Engineer: The target is translation initiation factor 1 from Marseillevirus LCMAC202, or possibly one domain of it: MNTLNFTAKNPFNPVNIDEDDQKTYKLHLHVQQRNARQRITTLTGLPNTYDFKTLLKDIKKRYCCSGFVADDLKATDNRFNKLLQFTGDQRNSIAKYLVAQKVAEQKDITIHGY

The starting design is a 65-residue minibinder: SNEESALARRVFDYYLEKKDEYELGDEYDRYFAEIMDEPENIPYDEFWNYAKRKIDEMVARKKAQ

Predicted complex (target, then binder):
């Protein structure tokens, strides 16, 4: 019997759109092979309000790679119209980083293969 | 902005072209990251020429090895 709700501040709030936005947005990590030696990692799904500059700087330093933020030309939702690209296959490193920094939960990150 | 995005893509693509052409190892990615971080200190309209020069210097050092 559980008479305590340790996780609830207001666990049921059907009008709270911010909570739904957090649970509905998903992060995607794609890799593409540029040539025999080069892979590129793309991260999409972060809202435009994120501090991409700080995020990029930390990832580049931690994983000894380079990267940039750009407009996602394929995006159809202007709240999520940025992408990040990185040198190398950084999919697992970035997923671990995002979870550790509480940017996302693992269930909200999809790691794509080719 | 669209212009900043286009500039960043242009510089990134130039580096990757040179990395492939001159077989730069992955250790060069951190040197390139330093180049990409310099926009804070370089006027936006000068950044392409700056970045290209730094990448060309990187290539020249590789060729001297």
């Amino acid at each position: 019997m559980n008479t305590l709700n340790f996780t609830a501040k207001n666990p049921f709030n059907p009008v709270n759109i911010d909570e739904d936005d957090q649970k509905t947005y998903k992060l995607h990590l794609h890799v593409q092979q540029r040539n025999a030696r080069q892979r590129i990692t793309t991260l999409t799904g972060l809202p435009n309000t994120y501090d991409f500059k700080t995020l990029l700087k930390d990832i580049k330093k931690r994983y000894c790679c380079s990267g940039f933020v750009a407009d996602d030309l394929k995006a159809t939702d202007n709240r999520f119209n940025k992408l990040l690209q990185f040198t190398g296959d950084q999919r697992n490193s970035i997923a671990k980083y995002l979870v550790a920094q509480k940017v996302a939960e693992q269930k909200d990150i999809t790691i794509h293969g080719y | 902005s669209n212009e900043e995005s286009a500039l960043a893509r242009r510089v990134f693509d130039y580096y990757l072209e040179k990395k492939d052409e001159y077989e730069l190892g992955d250790e060069y990615d951190r040197y390139f990251a330093e180049i990409m971080d310099e926009p804070e200190n370089i006027p936006y309209d000068e950044f392409w020429n700056y970045a290209k020069r730094k990448i060309d210097e990187m290539v020249a050092r590789k060729k001297a090895q």

Where does it sit?

Analyst: Binder helix 1 lies across the target's strands, meeting Arg34, Ile40, Phe68, Ala70 and Thr87. Helix 2 reaches the target's loop residues Cys65 and Ser66 and its helical Lys53 and Lys60. All structures and outcomes here are computed predictions, not assay measurements.

Engineer: Binder Asp13, in helix 1, forms a salt bridge with the target's Arg34. What does D13N do?

Analyst: It is predicted to be beneficial, and the mutant becomes the parent, the design we build on. Asn13 only grazes Arg34, and binder Phe12 loses touch with target Ile40, so the contacts do not explain the gain.

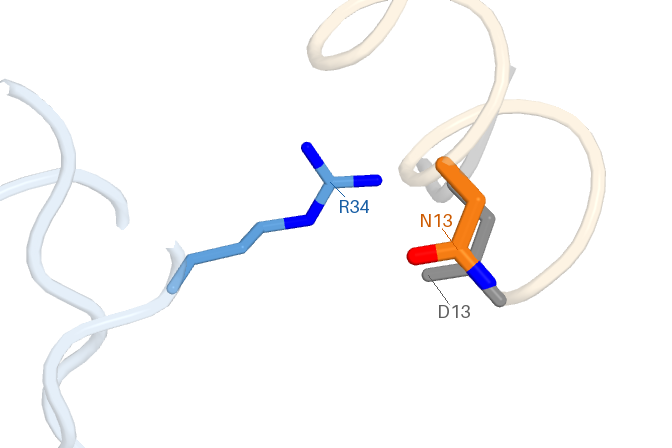
D13N beside target Arg34, with the old side chain gray, the new one orange and target residues blue. These views use one predicted model apiece and draw its polar contacts as dashes; some don't hold up in repeat predictions, and the text doesn't count them.

Engineer: Phe12 in helix 1 rests against the target's Gly67, Phe68, Phe86 and Thr87, while Ala33 in helix 2 touches its Ser66. What about F12L+A33D?

Analyst: This mutant is predicted to bind more weakly. Leu12 keeps only Phe68, while Asp33 gains a salt bridge to target Lys60 and a hydrogen bond to Ser66. Lost packing may outweigh those gains, but the pair does not separate the effects.

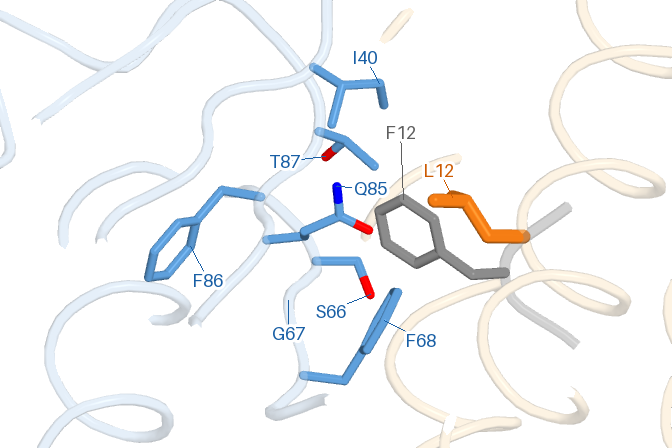
F12L with target residues including Gly67, Phe68, Phe86 and Thr87.

Engineer: Ser5 in helix 1 touches the target's Ala70 and Asp71, hydrogen-bonding to the latter's backbone. How does S5E fare?

Analyst: It is predicted to destabilize the complex greatly. Glu5 reaches target Lys82 for a salt bridge, but loses the backbone bond and brings negative charge near Asp71, plausibly a poor trade.

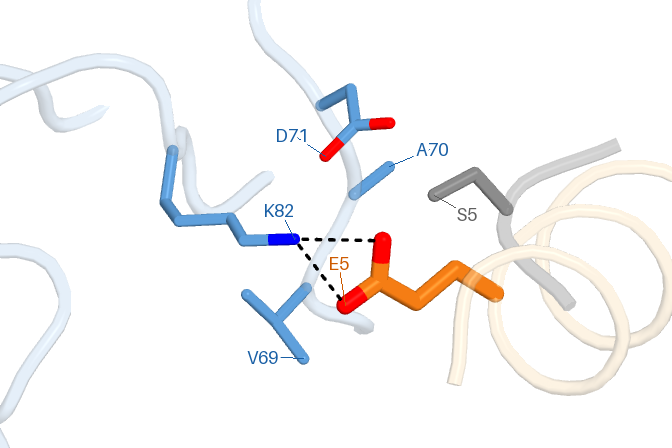
S5E with target Val69, Ala70, Asp71 and Lys82.

Engineer: Suppose Ser5 changes together with Glu17, a helix 1 residue that just brushes target Arg34: S5E+E17D.

Analyst: The pair is predicted to be neutral, so the parent stays. Glu5 keeps the backbone bond this time, though still near Asp71's charge, and Asp17 forms a salt bridge with Arg34. Since S5E alone is costly, E17D seems to offset it.

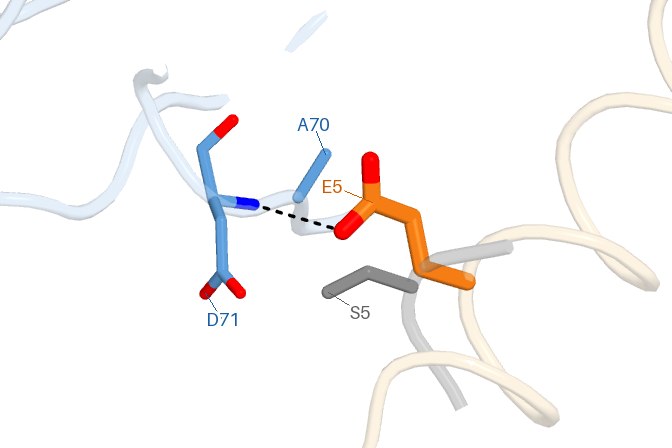
S5E beside target Ala70 and Asp71.

Engineer: And F12L alone, replacing the ring that lies against the target's Phe68 and its neighbors?

Analyst: The mutant is far less likely to bind, by the model, which finds no reliable placement for it. Leucine probably cannot cover the surface a flat ring does. In hindsight, A33D may soften the loss in the earlier pair.

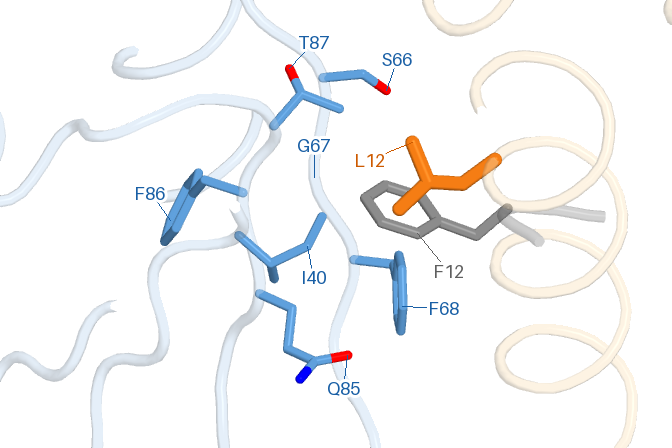
F12L amid target Ile40, Gly67, Phe68, Phe86 and Thr87.

Engineer: Leu16 in helix 1 leans on the target's Arg34 and Gln38, with a backbone hydrogen bond to Gln38. What happens with L16Y?

Analyst: It is predicted to be strongly deleterious. The binder's position becomes uncertain, leaving no contacts to read, but tyrosine may be too bulky here.

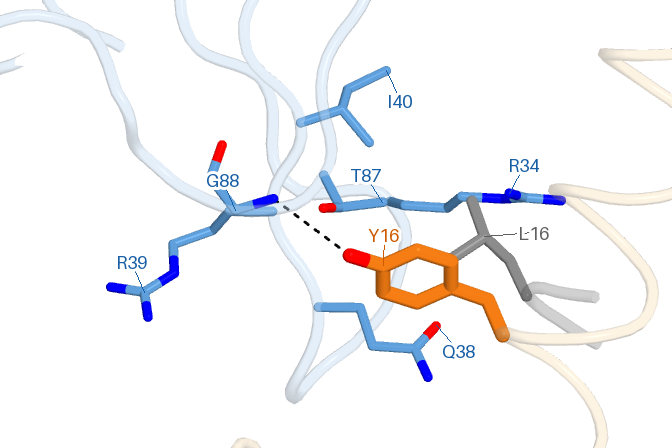
L16Y with target residues including Arg34, Gln38, Ile40 and Thr87.

Engineer: Ala8, also in helix 1, sits against target Phe68. What does A8I give?

Analyst: A mutant far inferior by the score. Ile8 still meets Phe68, but binder Phe12 trades target Phe86 for Ser66. The larger, branched side chain may nudge the helix out of its close fit.

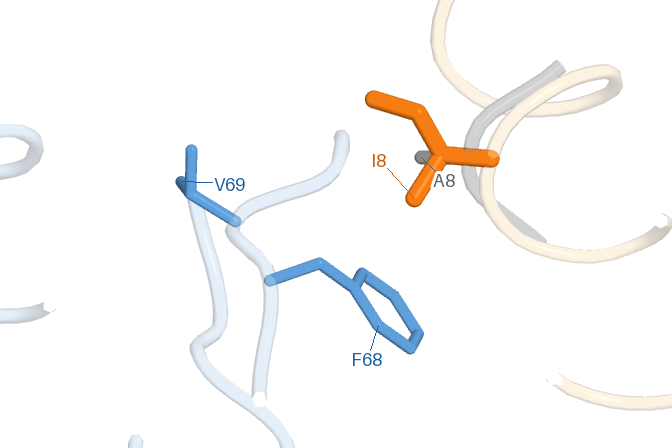
A8I beside target Phe68 and Val69.

Engineer: Asp20 in helix 1 holds the target's loop residue Arg37 through a salt bridge and a backbone hydrogen bond. How about D20A?

Analyst: Binding is predicted to weaken. Ala20 loses both links and only skims the target's Asn35 and Gln38, suggesting that Arg37 benefits from a polar partner.

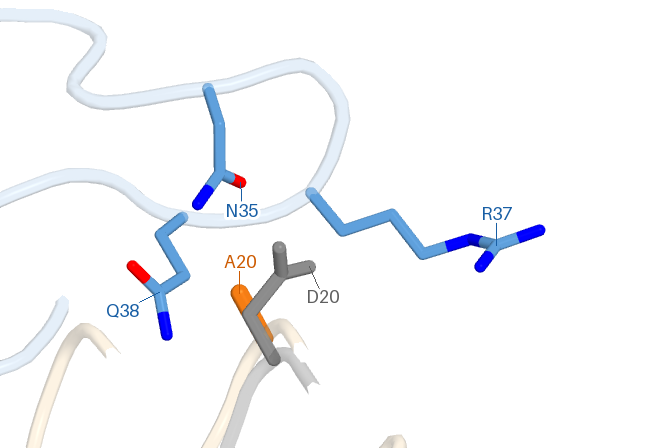
D20A with target Asn35, Arg37 and Gln38.

Engineer: Back to Leu16, against the target's Arg34 and Gln38. What does L16N do?

Analyst: By the model, binding becomes much less likely, and no dependable arrangement emerges. With both a larger aromatic and a small polar residue faring badly, the position seems to need leucine's size and nonpolar surface.

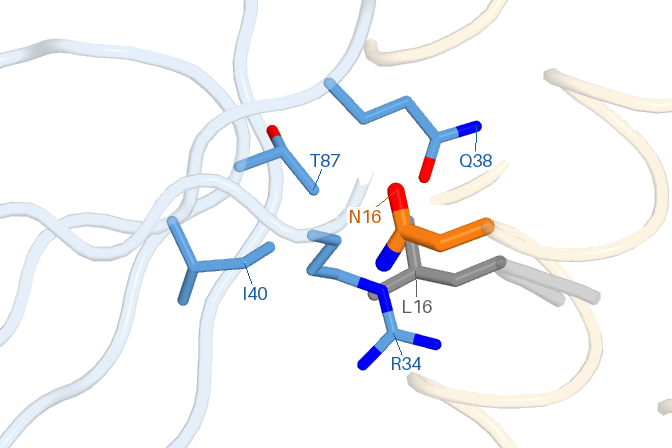
L16N with target Arg34, Gln38, Ile40 and Thr87.

Engineer: Take E17D by itself, where the glutamate makes only glancing contact with target Arg34.

Analyst: This mutant is predicted to bind much more tightly and becomes the parent. Asp17 forms a salt bridge with Arg34, binder Asn13 now hydrogen-bonds to that arginine, and binder Phe12 regains target Ile40. The charge is unchanged, so the shorter side chain probably positions its carboxylate better.

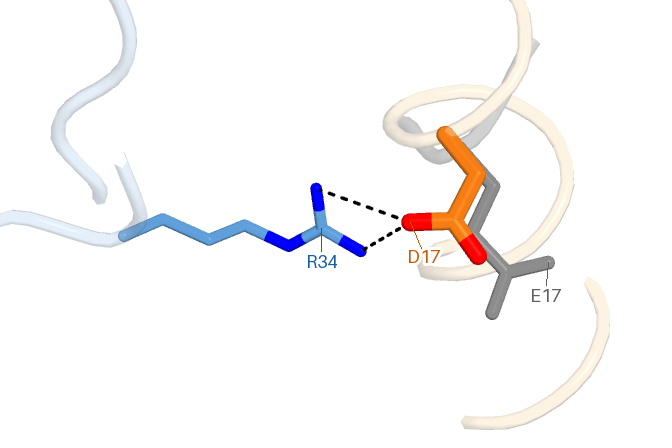
E17D beside target Arg34.

Engineer: On this parent, Ser5 still meets the target's Ala70 and Asp71, while Lys62 in helix 3 has no lasting target contact. What of S5E+K62F?

Analyst: It is inferior by the score. Phe62 makes no stable contact either. Glu5 bonds to Asp71's backbone and pairs with target Lys82, but binder Asn2 and Arg9 lose their hydrogen bonds to Asp71. That makes Glu5 the likelier cause, though K62F is not tested separately.

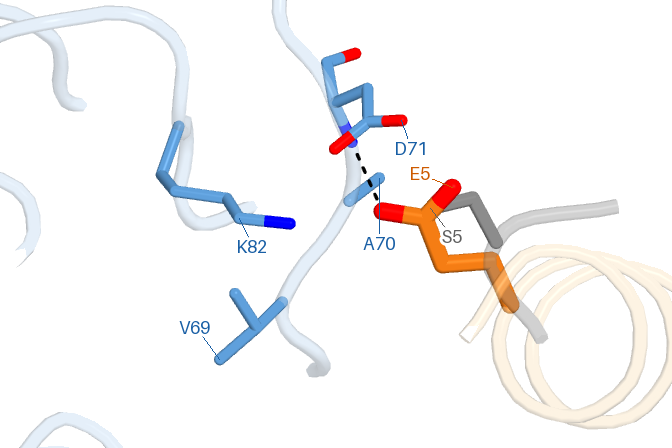
S5E among target Val69, Ala70, Asp71 and Lys82.

Engineer: L16Y+D20W changes both the leucine on the target's Arg34 and Gln38 and the aspartate holding its Arg37. The result?

Analyst: The complex is predicted to be greatly destabilized, with no trustworthy pose. L16Y alone does the same on the previous parent, so this says little about tryptophan.

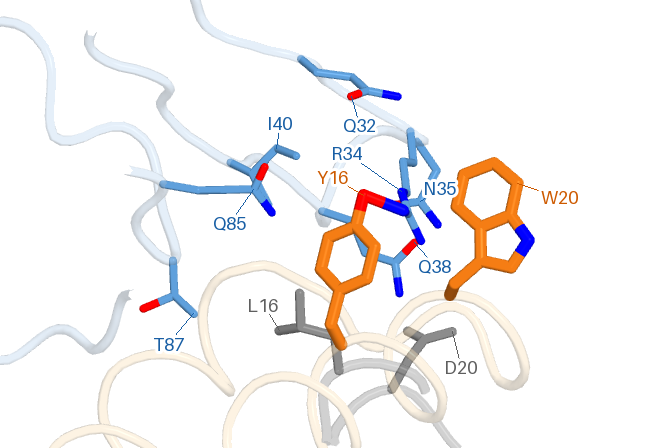
L16Y+D20W with target residues including Arg34, Asn35, Gln38 and Ile40.

Engineer: Asn2, early in helix 1, has a backbone hydrogen bond with target Asp71, and Asp20 pairs with target Arg37. How does N2Y+D20N compare?

Analyst: It is predicted to be neutral, and the parent is kept. Tyr2 retains the backbone bond, while Asn20 keeps its own and replaces the salt bridge with a hydrogen bond to Arg37. A polar partner may suffice there, unless the two substitutions mask each other.

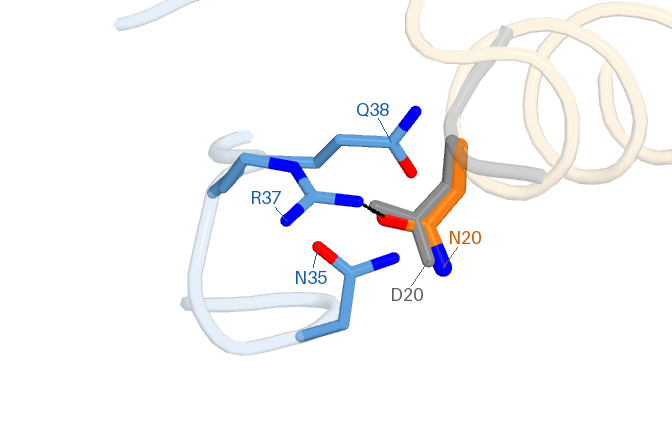
D20N with target Asn35, Arg37 and Gln38.

Engineer: Ser1, at the binder's loose amino end, lightly touches target Asp71. What about S1T?

Analyst: The model makes this mutant less likely to bind. Thr1 has the same faint contact, so the interface offers no clear reason.

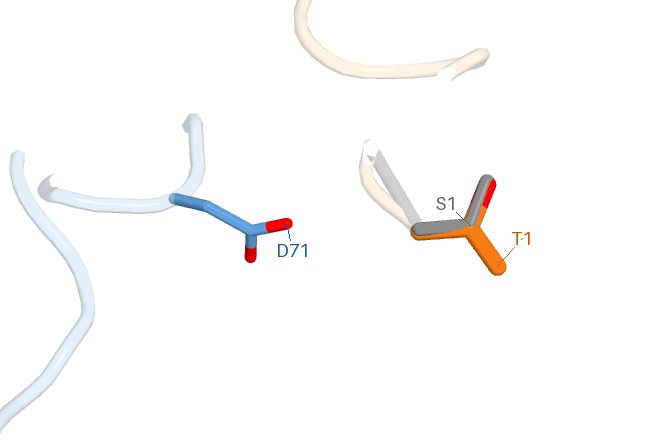
S1T beside target Asp71.

Engineer: Phe12 now covers the target's Ile40, Phe68, Phe86 and Thr87. What does F12Q do?

Analyst: It is predicted to bind far more weakly. Gln12 keeps Phe68 and Thr87 and hydrogen-bonds to target Gln85, but loses Ile40 and Phe86. Binder Asn2 and Arg9 also lose their bonds to target Asp71. A new polar bond apparently cannot replace the ring's broad hydrophobic contact.

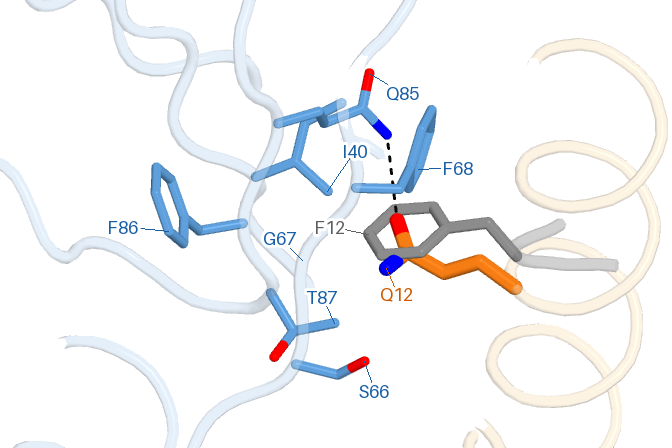
F12Q with target residues including Ile40, Phe68, Gln85, Phe86 and Thr87.

Engineer: And F12R, at that same patch around target Phe68?

Analyst: That is predicted to be severely deleterious, and the model cannot place the binder with confidence. Like leucine and glutamine, arginine lacks the ring, and burying its charge would probably add a further cost.

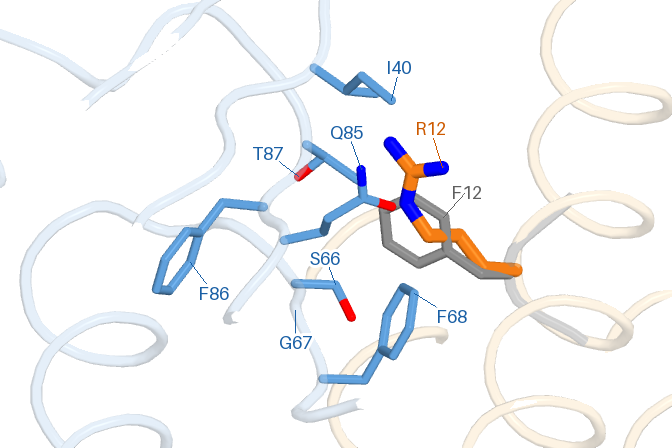
F12R laid onto the parent's pose, with target residues including Ile40, Phe68, Phe86 and Thr87.

Engineer: Ser5 lies by the target's Ala70 and Asp71, and Phe32 in helix 2 rests on its Ser66. What comes of S5E+F32N?

Analyst: The pair is predicted to stabilize the complex, and it is carried forward. Asn32 keeps the Ser66 contact and adds a hydrogen bond, binder Ala33 gains a backbone bond to Ser66, and binder Leu16 reaches target Thr87. Glu5 makes the same contacts as in S5E+K62F, again with Asn2 and Arg9 losing their Asp71 bonds. A better polar match to Ser66 may explain the gain, but F32N is never tested alone.

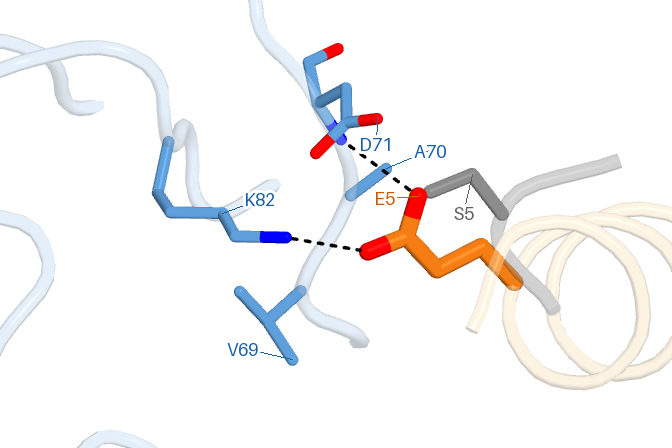
S5E near target Val69, Ala70, Asp71 and Lys82.

Engineer: Which design is best overall?

Analyst: That last mutant, S5E+D13N+E17D+F32N relative to the start. It is far superior to the start by the score, and its interface is predicted with confidence.

Its sequence is: SNEEEALARRVFNYYLDKKDEYELGDEYDRYNAEIMDEPENIPYDEFWNYAKRKIDEMVARKKAQ

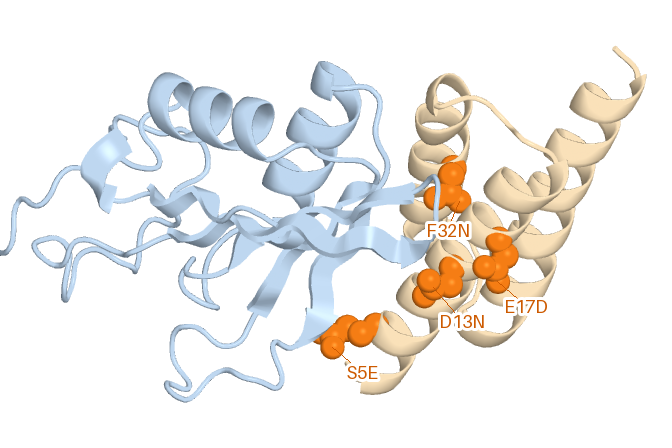
The whole final complex, target pale blue and binder pale orange, with side chains that differ from the start as orange spheres.

Engineer: So what does this target want from a binder?

Analyst: The predictions favor a close-fitting nonpolar core on helix 1: phenylalanine at 12 over the target's Ile40, Phe68 and Thr87, a small alanine at 8 against its Phe68, and leucine at 16 against its Arg34 and Gln38.

Around that core, they favor Asn13 and a short acidic Asp17 for target Arg34, and aspartate, or perhaps asparagine, at 20 for target Arg37. On helix 2, Asn32 appears to suit target Ser66, while Asp29 and Asp37 meet the target's Thr87 and Lys60, though those two are never varied.

They disfavor losing the ring at 12, enlarging 8, putting tyrosine or asparagine at 16, and cutting 20 back to alanine. Glutamate at 5, near target Asp71, calls for caution, since it is predicted to be costly alone and is retained only alongside F32N.